The target was an XRE family transcriptional regulator.

Target sequence: MLYANCAAILSETAVELSVQMLQEMEDRREAVAARLVRIREIHGLDKKTFAERAGMTPQTYGAFENATRDLSLEAAKKLRKTYGVTLEFMYFGKIEDLPHRIATQL

Starting nanobody (VHH), numbered sequentially along the chain: QGQLVESGGGLVQPGGSLRLSCADAGDTFSKYSMAWYRQAPGKERELVARISPLGNTNYADFVKGRFTISRDNAKSTLYLQMNSLKPEDTAMYYCARFNVLTGKPDYWGQGTRVTVSA

Predicted complex (target, then binder):
């Protein structure tokens, strides 16, 4: 019984894992977007100014904040250089190395 | 923790409108990002819209300008204005406190049902 349906059980498990992975990827993009909004709000800047000071077009930055594109490492490095936020905060929500001024306003 | 209570769901014809409300009986509504999620039968719960403490909004792609999220921090209330409703919008709609650190809700209400059918 169990062994006779082993292939079917594995196929269903693979589908479930794939759906879970896609959901987790979408959740991560949304979380990154939400963190970018908070960083920008802490600096009191609109999207255009925030993007341009970091060397990005408003269109490029807007896609990250609206969660229509994943935050690229290139963009993350520009934001880190310009605003002092950490890669670990932007991608993973880790506050340990975030500048105190920013961490206390989140 | 806070309590979130949704209202405003119901039965509506395609093309119609509904306004969902979510009252937060808790104490710190104005400090948090808030969101609306929905779950259609047989589907995963999905983000509809998110609003930051300062009013910055983000929408799921399927919204396409039909829905508007808003908040009234003085009344500790979250809103979703839903226009041009389609049968595929049929779902339970949940209000949630969005945790930007985890990217997931900390907690949510019991939901309000929206049914769009002729």
């Amino acid at each position: 019984m169990l062994y006779a349906n082993c292939a079917a059980i594995l196929s269903e498990t693979a589908v479930e894992l794939s759906v879970q992975m896609l959901q987790e990827m979408e959740d991560r993009r949304e979380a990154v977007a939400a963190r970018l909004v908070r960083i920008r709000e802490i600096h009191g800047l609109d999207k255009k100014t925030f993007a341009e000071r970091a060397g990005m077009t408003p269109q490029t930055y807007g896609a990250f904040e609206n969660a229509t594109r994943d935050l690229s490492l290139e963009a993350a490095k520009k934001l880190r250089k310009t605003y002092g936020v950490t890669l670990e905060f932007m991608y993973f929500g880790k506050i340990e190395d975030l500048p105190h001024r920013i961490a206390t306003q989140l | 923790q806070g309590q979130l209570v949704e209202s405003g769901g119901g039965l509506v014809q395609p093309g119609g409108s509904l306004r969902l409300s979510c009252a937060d009986a808790g104490d710190t509504f104005s400090k948090y990002s808030m969101a609306w999620y929905r779950q259609a039968p047989g589907k995963e719960r999905e983000l509809v819209a998110r609003i930051s403490p300062l009013g910055n909004t983000n929408y799921a792609d399927f919204v396409k300008g039909r829905f508007t999220i808003s908040r009234d921090n003085a009344k500790s209330t979250l809103y979703l204005q839903m226009n041009s409703l389609k049968p595929e919008d049929t779902a339970m709609y949940y209000c949630a406190r969005f945790n930007v650190l985890t990217g997931k809700p900390d907690y949510w209400g019991q939901g309000t049902r929206v049914t769009v059918s002729a």

All structures and outcomes described here were predicted rather than measured, and real binding may differ.

The first variant changed Asn56 to Ser in the binder's CDR2, and predicted affinity rose. Asparagine had rested against target Val37 and hydrogen-bonded to Arg40 and Glu41, whereas serine kept only the bond to Glu41. A short hydroxyl may suit that carboxylate better, although the contacts alone did not explain the gain. This variant became the parent sequence, the best design so far and the basis for further mutations.

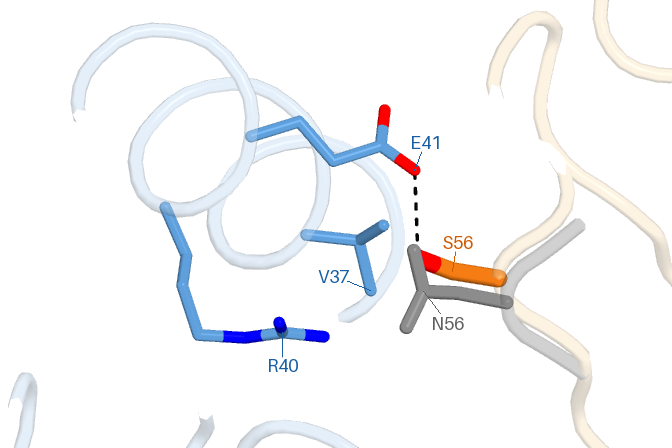
Asn56 to Ser, with the old side chain in gray, the new one in orange, and target Val37, Arg40 and Glu41 in blue. The close-ups each come from a single predicted structure, whose polar contacts are dashed; the text follows the consensus of the predictions, so the two can differ.

Val100 to Ile, in CDR3, outperformed the parent sequence in silico. Both residues packed against target Ala34 and made a backbone hydrogen bond to Arg35, but isoleucine also reached Arg38. Its extra carbon probably covered more of this helix face. The mutation was carried forward.

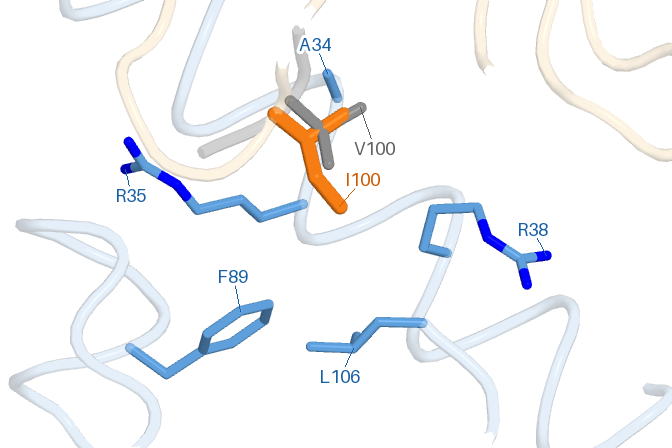
Val100 to Ile among target Ala34, Arg35, Arg38, Phe89 and Leu106.

With Asn58 to Tyr in CDR2, predicted binding was essentially unchanged. Asparagine had touched target Asn66 and hydrogen-bonded to its backbone, while the ring lay against Asn66 and Ala67 without that bond. Binder Leu47 and Arg50 also lost their respective packing and salt bridge with target Glu30, perhaps offsetting the new contact. Asn58 was retained.

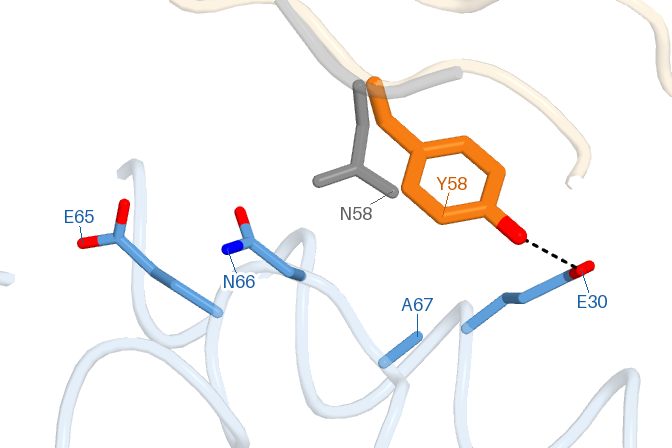
Asn58 to Tyr near target Glu30, Glu65, Asn66 and Ala67.

Mutating Leu54 to Phe in CDR2 made predicted affinity fall sharply. Leucine had leaned on target Glu41, and the variant could not be placed reliably on the target. The rigid ring may have fitted poorly there, but there were no dependable contacts to confirm this.

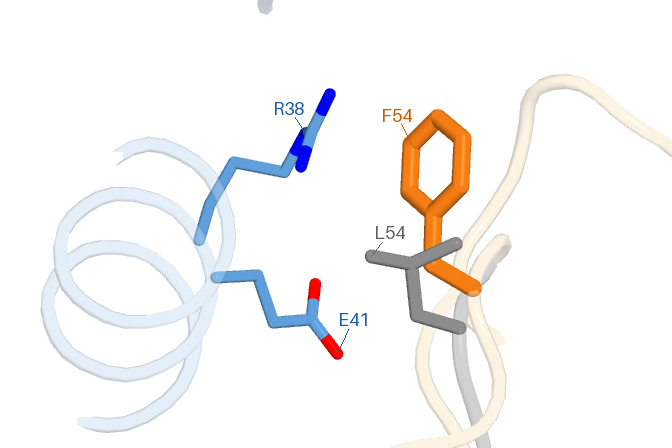
Leu54 to Phe with target Arg38 and Glu41.

The CDR3 variant Phe98 to Met ranked far worse than the parent sequence. Phenylalanine had covered target Ala34, and with methionine the binding mode became uncertain. Alanine leaves a shallow nonpolar patch on a helix, which a flat ring probably covers better than a flexible chain.

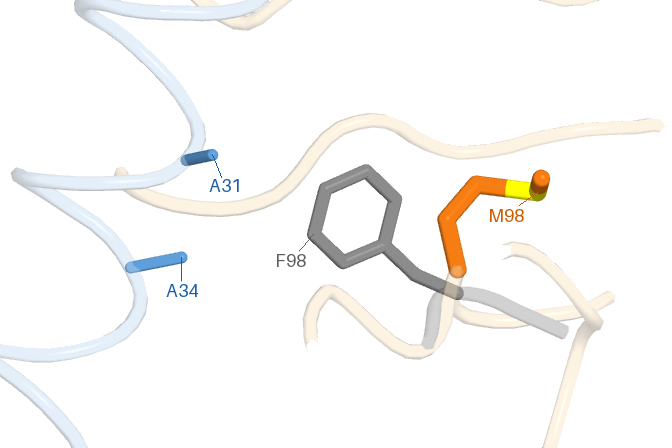
Phe98 to Met with target Ala31 and Ala34.

Ile100 to Pro, also in CDR3, was expected to give a much weaker binder. Isoleucine had packed against target Ala34 and Arg38 and bonded through its backbone to Arg35, while proline yielded no trustworthy complex. Proline has less reach and restricts the backbone, so it may have disturbed both the packing and the loop's shape.

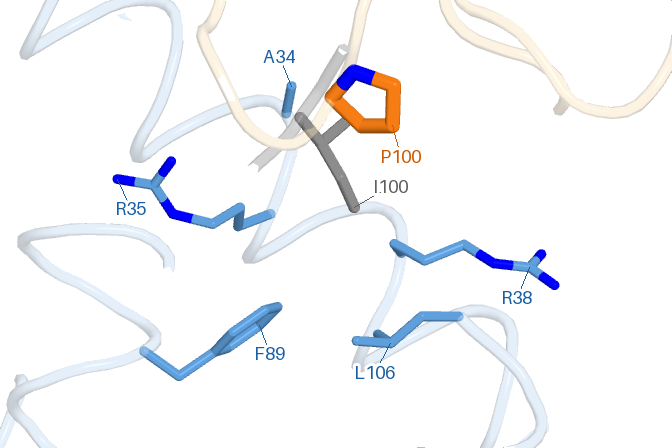
Ile100 to Pro with target Ala34, Arg35, Arg38, Phe89 and Leu106.

In CDR2, Leu54 to His underperformed in silico by a wide margin. Histidine preserved leucine's contact with target Glu41 and added hydrogen bonds to Arg38 and Glu41, but neighboring binder Pro53 came away from Arg38. The new bonds may not have repaid that loss and the cost of stripping water from polar groups. As with phenylalanine, a ring seemed a poor substitute, and Leu54 stayed.

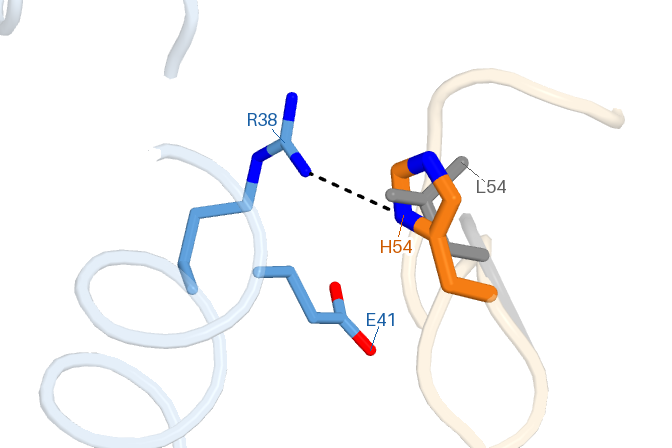
Leu54 to His beside target Arg38 and Glu41.

Changing Ser33 to Thr in the binder's CDR1 improved predicted binding. Neither residue made a lasting contact with the target. Elsewhere, binder Arg50 gained packing against target Ala33 and a hydrogen bond to the Glu65 backbone, and binder Asn58 gained a hydrogen bond to target Asn66. The added methyl group may have acted indirectly by positioning CDR2. This variant became the parent sequence.

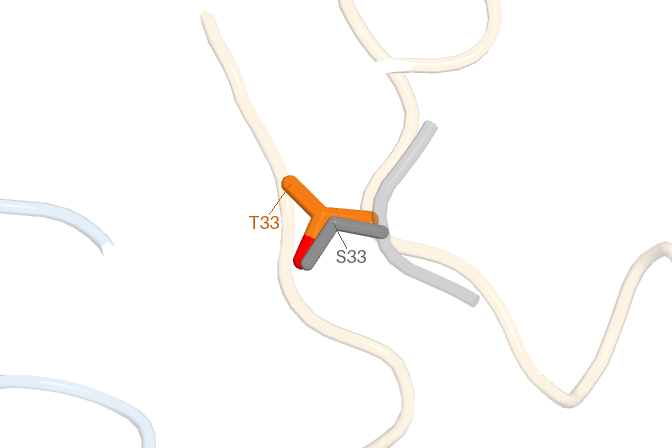
Ser33 to Thr, with no target residue close enough to be drawn.

Gly103 to Phe in CDR3 greatly reduced predicted binding. Glycine had only grazed target Asp27 and Ala31, whereas the ring pressed against Glu30 and Ala31 and the nanobody shifted position. Binder Leu47 lost its packing with target Glu30, as did binder Arg50 with target Ala33 and Ala34. Making room for the ring apparently displaced more useful contacts.

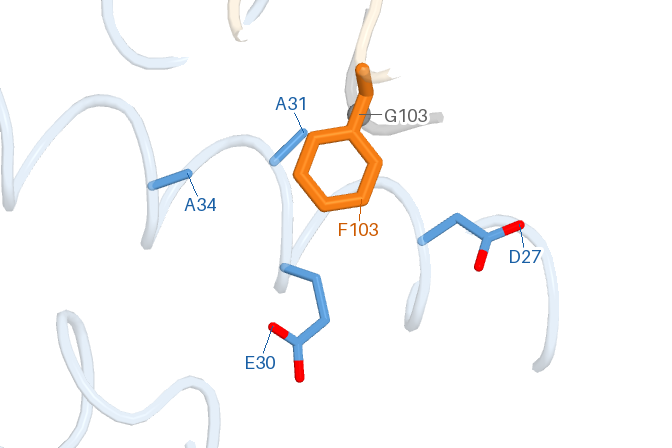
Gly103 to Phe near target Asp27, Glu30, Ala31 and Ala34.

The CDR2 variant Asn58 to His ranked about level with the parent sequence. Hydrogen bonds to target Asn66 and the Glu65 backbone gave way to one with Glu30 and to packing against Asn66. Binder Arg50 also lost its contacts with target Ala33 and Glu65. The exchange appeared roughly even and was not adopted.

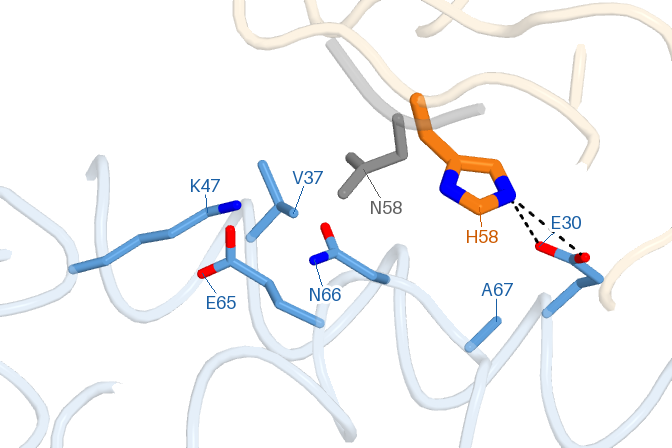
Asn58 to His amid target residues including Glu30, Glu65 and Asn66.

When Gly103 was mutated to Asn in CDR3, predicted affinity fell. In place of glycine's faint contacts, asparagine lay against target Arg28 and hydrogen-bonded to Arg35. The backbone bond to Arg35 passed from binder Leu101 to Thr102, while Leu101 left target Gly93 and binder Phe98 left target Ala34. Even this modest side chain seemed to rearrange the loop at the expense of packing.

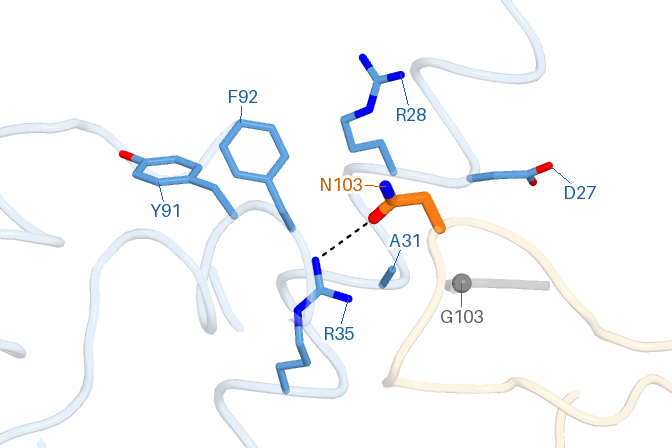
Gly103 to Asn amid target residues including Asp27, Arg28, Ala31 and Arg35.

Asn58 to Asp in CDR2 was expected to make a weaker binder. Aspartate touched target Asn66 but lacked asparagine's hydrogen bonds, and it put a negative charge near target Glu30. Binder Arg50 again lost target Ala33 and Glu65. Since histidine had shared those Arg50 losses without a penalty, charge repulsion was the likelier cause.

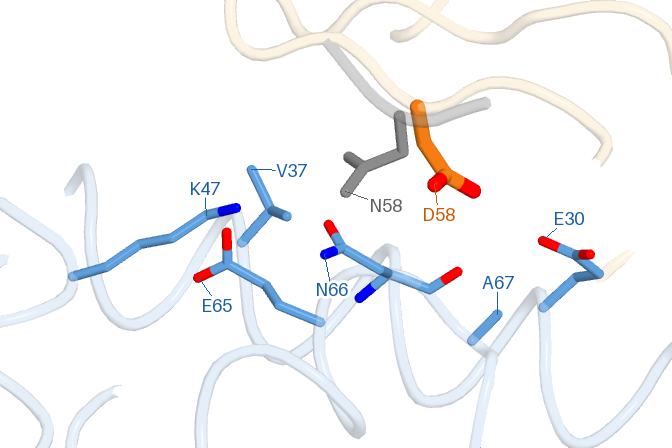
Asn58 to Asp amid target residues including Glu30, Glu65 and Asn66.

The CDR3 mutation Gly103 to His ranked far below the parent sequence. Glycine had sat lightly against target Asp27 and Ala31, and no convincing arrangement emerged with histidine. Together with phenylalanine and asparagine, this suggested little room for a side chain, or a backbone shape that favors glycine.

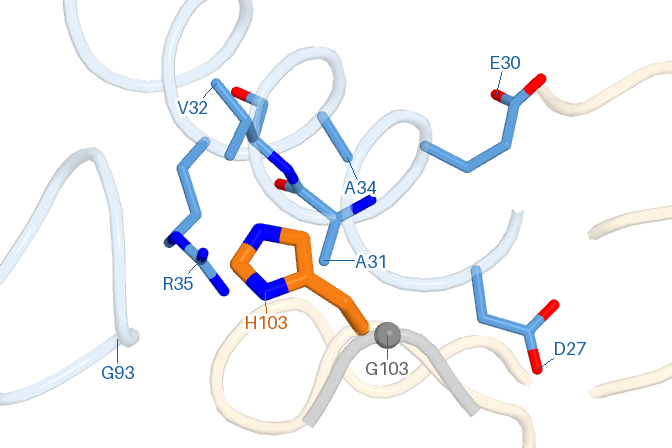
Gly103 to His, laid onto the parent sequence's pose, near target Asp27, Glu30, Ala31 and Arg35.

With Leu101 to Asn in CDR3, the design underperformed in silico. The backbone hydrogen bond to target Arg35 survived, but leucine's packing against target Gly93 and Ile95 disappeared. A polar amide was probably a poor match for that nonpolar loop patch, and Leu101 was kept.

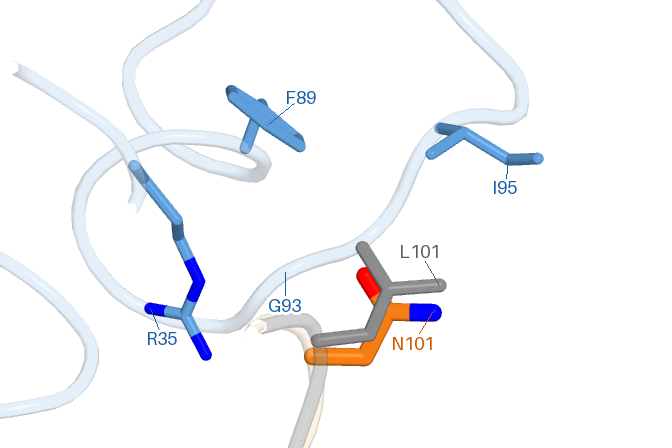
Leu101 to Asn near target Arg35, Phe89, Gly93 and Ile95.

Changing Ile100 to Asp in CDR3 sent predicted affinity steeply down. In this parent sequence isoleucine lay across target Ala34, Arg35 and Arg38, whereas the variant's position on the target could not be settled. A carboxylate might seem a natural partner for the arginines, but the result suggested that packing against their nonpolar stems mattered more.

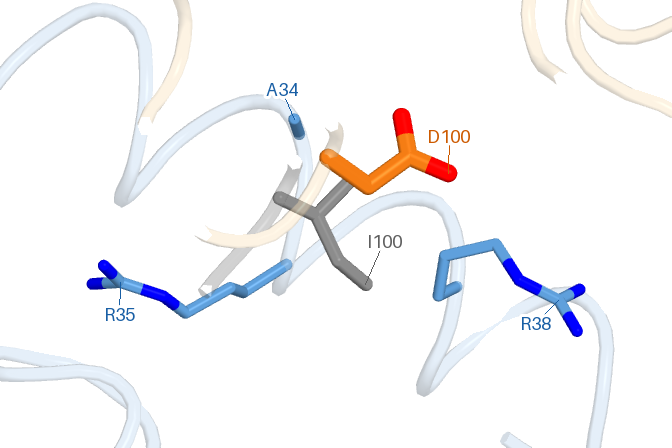
Ile100 to Asp with target Ala34, Arg35 and Arg38.

Pro53 to Gln in CDR2 left predicted binding about the same. Glutamine kept proline's packing against target Arg38 and added hydrogen bonds to that residue and the target's Leu106 backbone, while binder Leu101 lost touch with target Gly93. That loss and the added flexibility may have cancelled the gains, and the mutation was not carried forward.

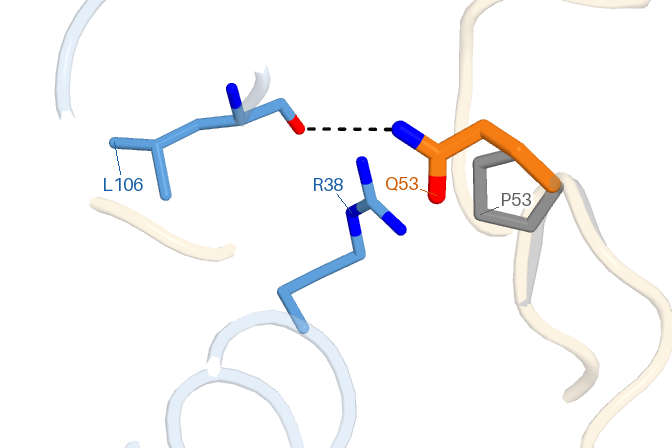
Pro53 to Gln beside target Arg38 and Leu106.

The best design overall combined Ser33 to Thr, Asn56 to Ser and Val100 to Ile. It ranked far better than the starting nanobody, and its interface was predicted with confidence.

Final sequence: QGQLVESGGGLVQPGGSLRLSCADAGDTFSKYTMAWYRQAPGKERELVARISPLGSTNYADFVKGRFTISRDNAKSTLYLQMNSLKPEDTAMYYCARFNILTGKPDYWGQGTRVTVSA

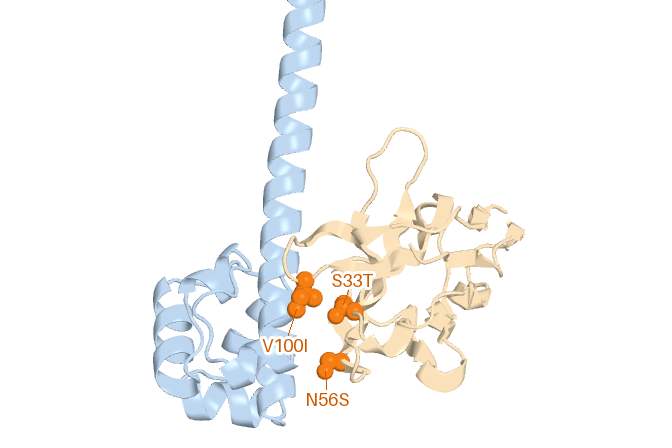
The final complex, with the target in pale blue, the binder in pale orange and the side chains that differ from the start as orange spheres.

For this target, the predictions favored nonpolar CDR3 side chains: an aromatic ring at binder position 98 over target Glu30 and Ala34, isoleucine at 100 across Ala34, Arg35 and Arg38, and leucine at 101 against Gly93 and Ile95. The backbones of positions 100 and 101 also held target Arg35. The target's glutamates took both polar partners and packing, with binder Arg50 and Leu47 meeting Glu30, and binder Ser52, Ser56 and Leu54 meeting Glu41. Threonine was preferred to serine behind the interface at binder position 33, while positions 53 and 58 tolerated the uncharged alternatives tried. The predictions disfavored rings at 54, methionine at 98, proline at 100, aspartate at 58 or 100, asparagine at 101 and every tested replacement of Gly103. Extra hydrogen bonds brought no predicted benefit when existing packing was lost along the way.